Biochemist: The target is tRNA-specific adenosine deaminase from the Terrabacteria group.

Target sequence: MPGKRENVISWDEFFMRAAVAASLRSKDPNTQVGACIADTNNRILSVGYNGTPSALNDDDFPWGTADDPLHDKHNYVIHAEANAILNYRGSLKDMAGATVYVTLFPCHECAKTLVQAGIGEVVYLDDKYCGTEDNLISKNILDRCGITYRQVQLGD

Starting minibinder sequence: SERRQRRLRRRLLRLLEEYNEAVKEGAREGPARTAAVLEAFYRRRLETMSPEEAIEEIERALRGAIEHYEDDPEYTRHTREFLRRLRELLQ

The predicted pose of the binder on its target:
Amino acid sequence: MPGKRENVISWDEFFMRAAVAASLRSKDPNTQVGACIADTNNRILSVGYNGTPSALNDDDFPWGTADDPLHDKHNYVIHAEANAILNYRGSLKDMAGATVYVTLFPCHECAKTLVQAGIGEVVYLDDKYCGTEDNLISKNILDRCGITYRQVQLGD
Amino acid sequence: SERRQRRLRRRLLRLLEEYNEAVKEGAREGPARTAAVLEAFYRRRLETMSPEEAIEEIERALRGAIEHYEDDPEYTRHTREFLRRLRELLQ
């Protein structure tokens, strides 16, 4: 007697793969990040990727890095987590206790935003800036605000 | 044992303090702030984390930080020394 299909992916894999898919829309030449917000009932609330504000023409500005702050992409790019929150068209209260799946560990600015959105958990794929000042500040914000975080791996 | 854990925790915290002081004296402002933040972070984290787990996390974090600050030889030198002393704590 056949049972249920045994190679069904986990919820963690499903939501992280959704975050990865979102990252494929990023125009950032160096770092493409995606995020997926899942509620406590395993429904996707929103996805996002890092990019400039939607009203900004980004065909040839500001994807460089430079000493001139007016041409440094870091001053214009909105992070995937923030965009995932802003893309959601429902009430922010729907995010209470939700899980953010993100392809790169949040910066400290996004950690603050996740706190204010009521996020309860961060699941990340890559922690490539582990040990930097920003990374440690970000983790301290999450720790002090009671937001858990854990890394997952994606298989073949 | 609990007594061994408390002793290891105390040794780790002392080593973190010494590391931070050494980096602060020799390295540029960015790396020095990173070392100070690292000490403060793990001082708190050790309230709920075993010292063995903390050492593993610190070693992984400092590999990333060395790559990030590779243009600061004082930071790199003190950080490699600190990593060596961390491994000795577990032996």

Structural biologist: The structures and binding effects discussed here are all computed predictions, not experimental measurements.

Biochemist: What happens with R45S in the binder's helix 2 and A65V in helix 3?

Structural biologist: This design is expected to be a much weaker binder than the start. The binder's Arg45 forms a salt bridge with target Asp143 and a hydrogen bond to target Tyr149, while its Ala65 grazes target Cys130 and Gly131. The variant cannot be placed reliably on the target. Serine may be too short or valine too bulky, but their effects cannot be separated.

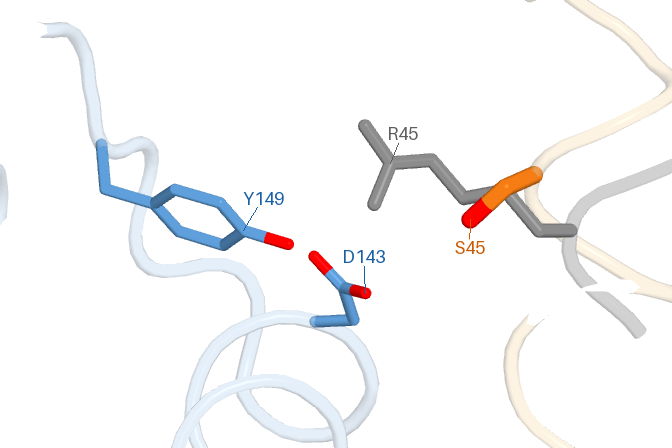
R45S beside target Asp143 and Tyr149, with the old side chain gray, the new one orange and target residues blue. Each close-up shows one of several predicted models, with close polar atoms joined by dashes; the text counts only contacts that most of the models share.

Biochemist: And L38I alone, in helix 2 of the starting design?

Structural biologist: That replacement is predicted to be deleterious. Binder Leu38 rests against target Leu136, and with isoleucine no dependable binding arrangement emerges. Both side chains are hydrophobic and equal in size, so shape probably matters: isoleucine branches at the beta carbon, right beside the backbone.

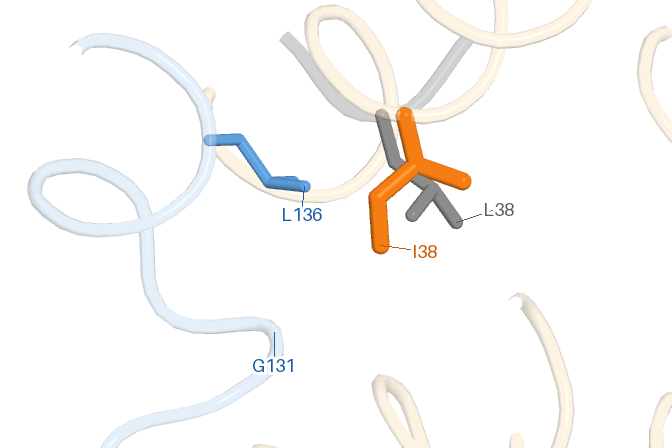
L38I with target Gly131 and Leu136.

Biochemist: What about G30S with T34V, earlier in that helix?

Structural biologist: A weaker binder is expected, so the start remains the best design so far. Binder Gly30 has no lasting target contact, whereas binder Thr34 lies against target Thr132. Valine resembles threonine in shape but lacks its hydroxyl, which might suit this polar neighbour. The variant's placement is uncertain, though, and the serine could also contribute.

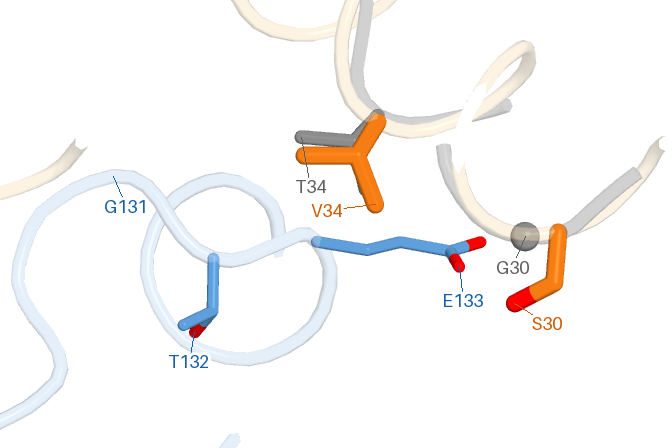
T34V and G30S with target Gly131, Thr132 and Glu133.

Biochemist: How does F41Q in helix 2 fare with H68Q in helix 3?

Structural biologist: The pair is predicted to be strongly deleterious. The binder's Phe41 spreads across target Leu136, Lys139 and Asn140, and its His68 meets target Thr132. There is no trustworthy model of the new contacts, but flexible, polar glutamines plausibly make poor substitutes for flat rings.

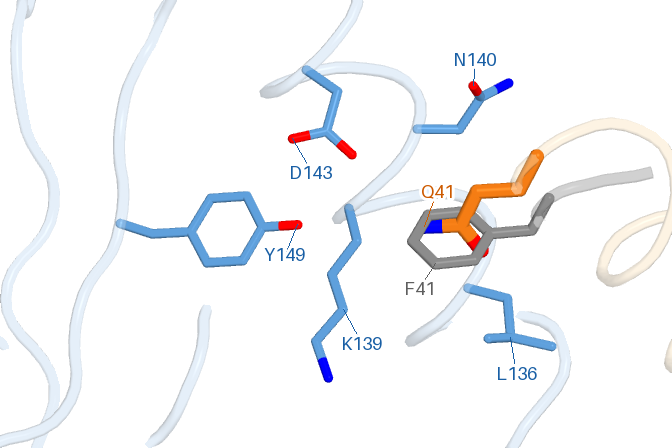
F41Q with target Leu136, Lys139, Asn140, Asp143 and Tyr149.

Biochemist: And F41Y together with A61K in helix 3?

Structural biologist: That is expected to be a much weaker binder, and it is set aside. Tyrosine keeps the ring of binder Phe41, while lysine puts a long, charged chain where binder Ala61 sits against target Cys130. Crowding there is possible, but without a reliable complex I cannot assign the loss to either replacement.

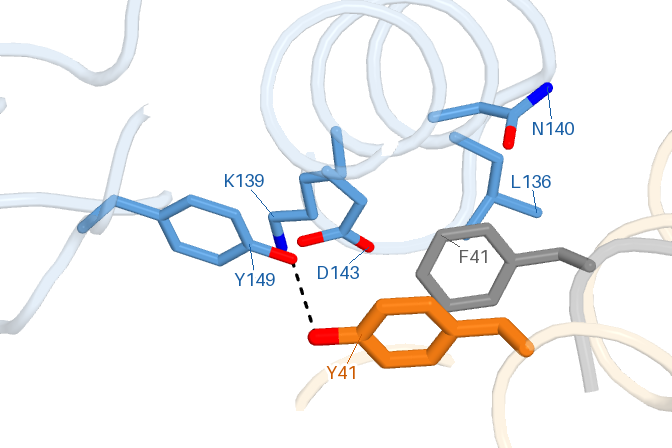
F41Y with target Leu136, Lys139, Asn140, Asp143 and Tyr149.

Biochemist: What does A54L in helix 3 do?

Structural biologist: It is predicted to be strongly beneficial, giving a new best design so far. Neither alanine nor leucine here keeps contact with the target. Elsewhere, binder Thr34 gains contact with target Glu133, binder His68 reaches target Tyr129, and binder Ala65 forms a backbone-to-backbone hydrogen bond with target Cys130, which loses its contact with binder Ala61. The larger leucine may change how the helices settle together, although that is an inference.

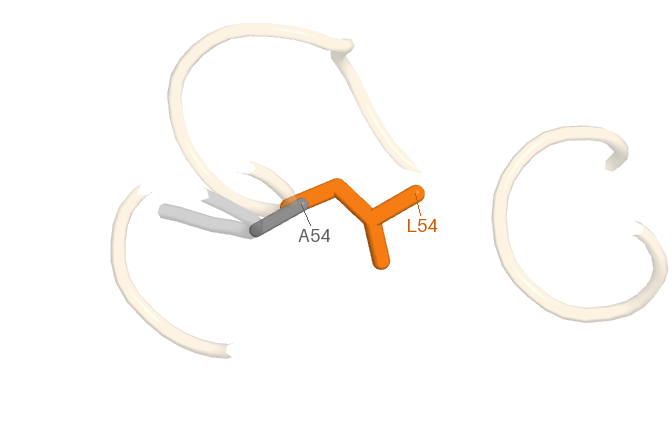
A54L, with no target residue near enough to draw.

Biochemist: Keeping A54L, what comes of P31A, F41Y and R44F, all in helix 2?

Structural biologist: The result is expected to be a stronger binder, and all three carry forward. Binder Tyr41 retains the packing on target Leu136, Lys139 and Asn140 and adds hydrogen bonds to target Asp143 and Tyr149, while binder Arg45 loses its bond to that tyrosine. Binder Phe44 lies against target Arg144 as the arginine does, but without bringing positive charges together. Binder position 31 has no steady contact either way. New hydrogen bonds and relieved repulsion could both help, but neither is isolated.

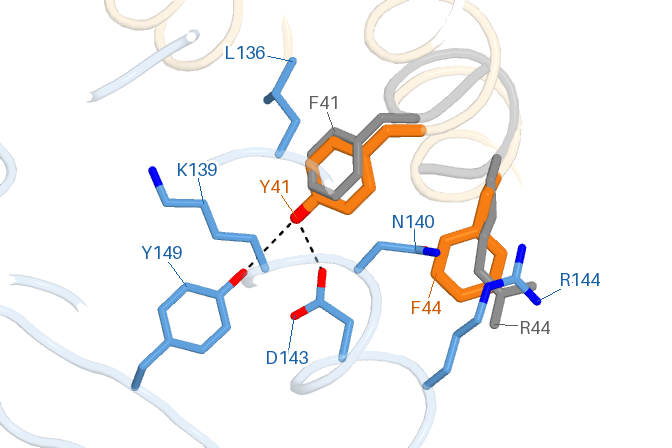
F41Y and R44F with target Leu136, Lys139, Asn140, Asp143, Arg144 and Tyr149.

Biochemist: On that background, what about Y42H in helix 2 with A65V?

Structural biologist: Together they are predicted to be strongly deleterious. Binder Tyr42 only brushes target Leu136. Binder Ala65 bonds through its backbone to target Cys130 and nestles against target Gly131, so valine might obstruct this close approach to the loop. The variant has no well-defined position on the target, and histidine may share the blame.

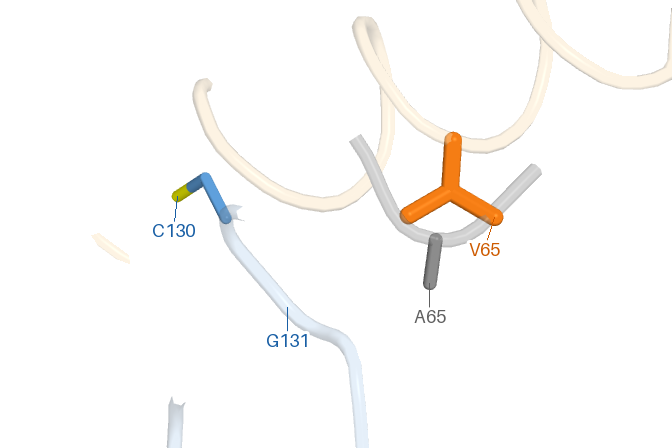
A65V with target Cys130 and Gly131, the variant laid onto the earlier design's pose.

Biochemist: Suppose L38V is combined with the reversal Y41F?

Structural biologist: A much weaker binder is expected, so neither is kept. Binder Val38 still touches target Leu136. Binder Phe41 keeps the ring's packing but cannot hydrogen-bond to target Asp143 and Tyr149, although binder Arg45 regains its bond to the latter. The missing hydroxyl, the shorter beta-branched valine, or both could account for the drop.

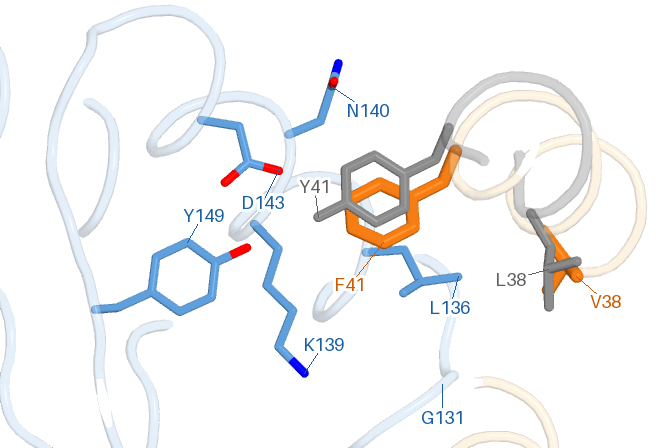
Y41F and L38V with target Gly131, Leu136, Lys139, Asn140, Asp143 and Tyr149.

Biochemist: What about L62A in helix 3 and R85E in helix 4?

Structural biologist: This pair is predicted to be beneficial and joins the best design so far. One replacement trims a hydrophobic side chain and the other reverses a charge. Neither position consistently touches the target before or after, so the contacts do not explain the gain.

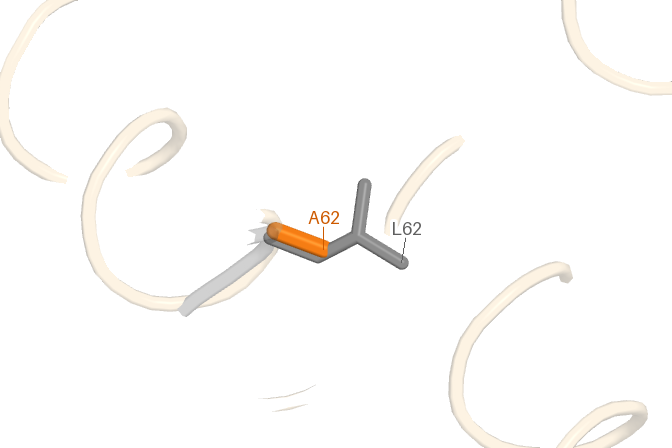
L62A, with no target residue close enough to show.

Biochemist: From there, how do R33Q and F44S in helix 2 fare?

Structural biologist: The design is expected to be a much weaker binder. Binder Gln33 still lies against target Glu133 but, being uncharged, loses the arginine's salt bridge. The small binder Ser44 gives up the phenylalanine's contact with target Arg144. Either loss could matter, and they fall at opposite ends of the target's helical patch.

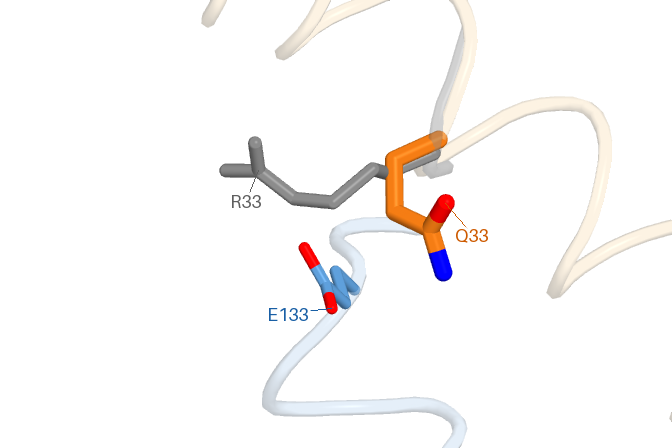
R33Q with target Glu133.

Biochemist: And L38M by itself?

Structural biologist: It is predicted to be neutral, so leucine stays. Binder Met38 packs against target Leu136 just as leucine does. Given the loss with isoleucine, this suggests that the position accepts hydrophobic side chains that are unbranched at the beta carbon.

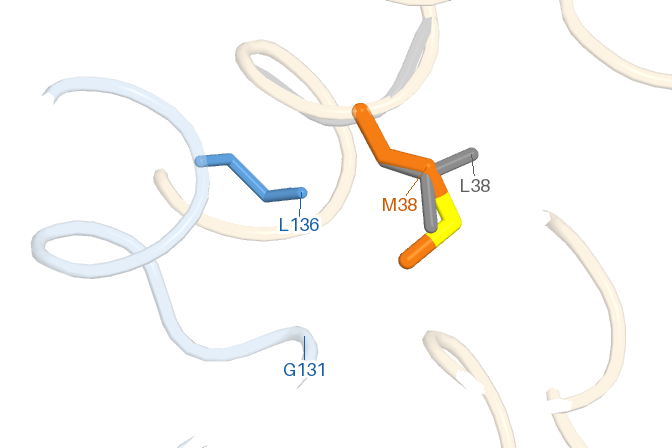
L38M with target Gly131 and Leu136.

Biochemist: What about V37A next door?

Structural biologist: Binding is expected to be about the same, and the replacement is not adopted. Binder Ala37 keeps the valine's contact with target Leu136, although binder Leu38 loses its own. The extra bulk of valine therefore seems dispensable here.

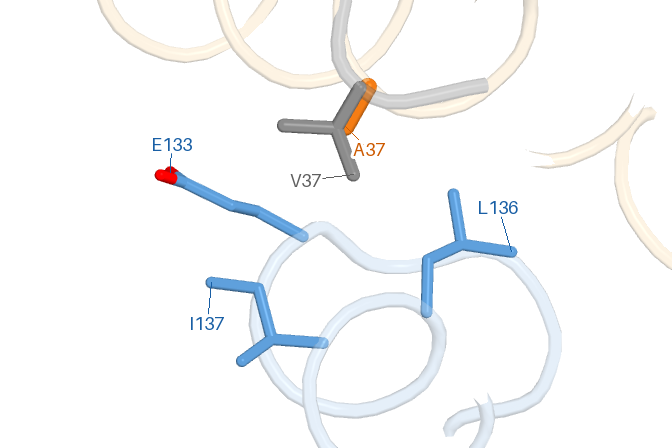
V37A with target Glu133, Leu136 and Ile137.

Biochemist: What follows from T34N with A65L?

Structural biologist: They are predicted to be strongly deleterious. In the best design so far, binder Thr34 meets target Thr132 and binder Ala65 meets target Gly131. The variant yields no convincing complex. Both replacements enlarge side chains facing the same target loop, so a shortage of room is a reasonable guess.

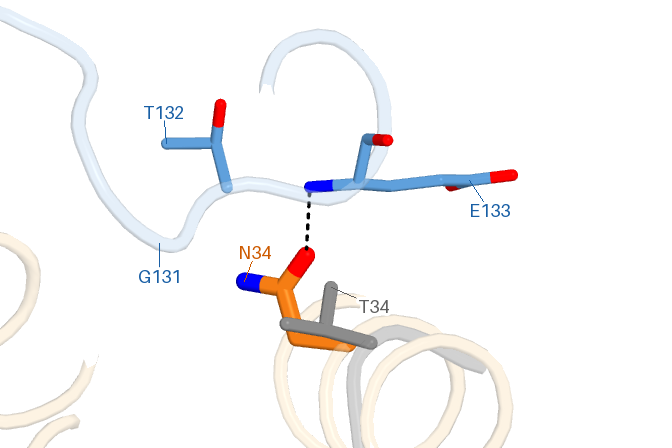
T34N with target Gly131, Thr132 and Glu133.

Biochemist: And L38I and F44D, plus G64A in helix 3?

Structural biologist: This is expected to be a much weaker binder. Binder Asp44 trades ring packing for a salt bridge with target Arg144, and binder Ile38 still meets target Leu136. Where glycine only skims target Cys130, binder Ala64 packs against it, as does binder Arg60, and binder Arg45 gains a hydrogen bond to target Asn140. However, binder Tyr41 stops packing against target Asp143, and binder Ala65 leaves target Gly131. New contacts need not mean a better fit, and L38I, already unfavourable alone, may contribute.

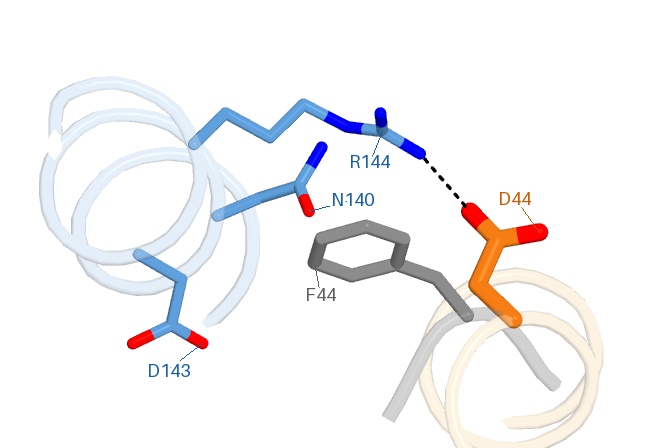
F44D with target Asn140, Asp143 and Arg144.

Biochemist: How about R33H, Y41E and A65F together?

Structural biologist: The combination is predicted to be strongly deleterious, with no reliable placement on the target. It removes the binder arginine that pairs with target Glu133 and puts a large ring where alanine fits against target Gly131. Glutamate also takes away binder Tyr41's ring and hydroxyl and might repel target Asp143. Any of these could be responsible.

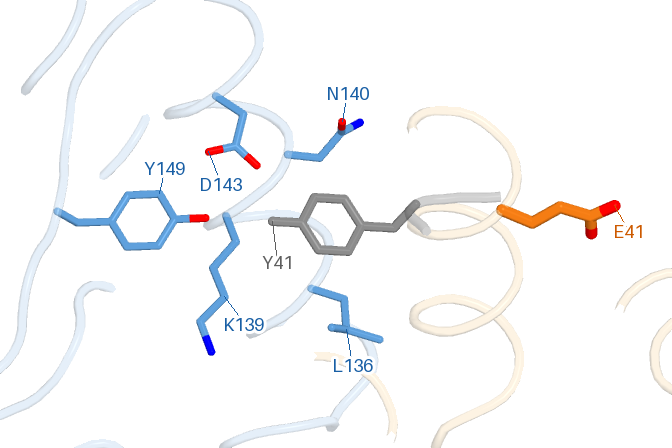
Y41E with target Leu136, Lys139, Asn140, Asp143 and Tyr149, the variant laid onto the earlier design's pose.

Biochemist: What does F82L in helix 4 do?

Structural biologist: That replacement is predicted to be neutral and is not retained. Neither side chain has a persistent target contact, and the binder apparently tolerates a smaller hydrophobic residue there.

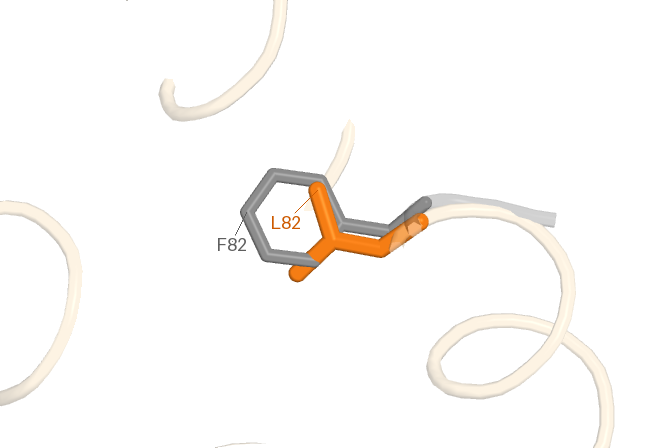
F82L, with no target residue near enough to appear.

Biochemist: Which design is best overall?

Structural biologist: The one carrying P31A, F41Y, R44F, A54L, L62A and R85E. It is expected to be a much stronger binder than the start, and its interface is predicted with confidence.

Final sequence: SERRQRRLRRRLLRLLEEYNEAVKEGAREGAARTAAVLEAYYRFRLETMSPEELIEEIERAARGAIEHYEDDPEYTRHTREFLRELRELLQ

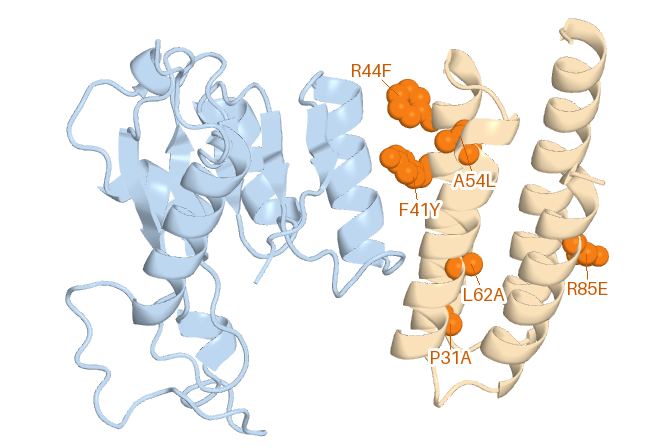
The whole final complex, with the target pale blue, the binder pale orange and side chains that differ from the start as orange spheres.

Biochemist: So what does this target want from a binder?

Structural biologist: The predictions favour binder helix 2 lying along the target from Thr132 to Arg144. At its centre, binder Tyr41 offers a ring to target Leu136, Lys139 and Asn140 and hydrogen bonds to target Asp143 and Tyr149. On either side, a positive binder Arg33 pairs with target Glu133, and an uncharged, aromatic binder Phe44 covers target Arg144. Target Leu136 takes hydrophobic partners: valine or alanine at binder position 37, and leucine or methionine at 38. At the loop, the binder's small Ala65 fits against target Gly131, while its Thr34 and His68 meet target Thr132. Away from the interface, the predictions also favour binder Leu54, and Ala62 together with Glu85.

They disfavour beta branching at binder position 38, and designs that enlarge position 65, replace Thr34, remove the charge at 33 or lose the rings at 41 and 44. Of these warnings, only isoleucine at 38 rests on a single replacement, so the others are inferences from combined changes.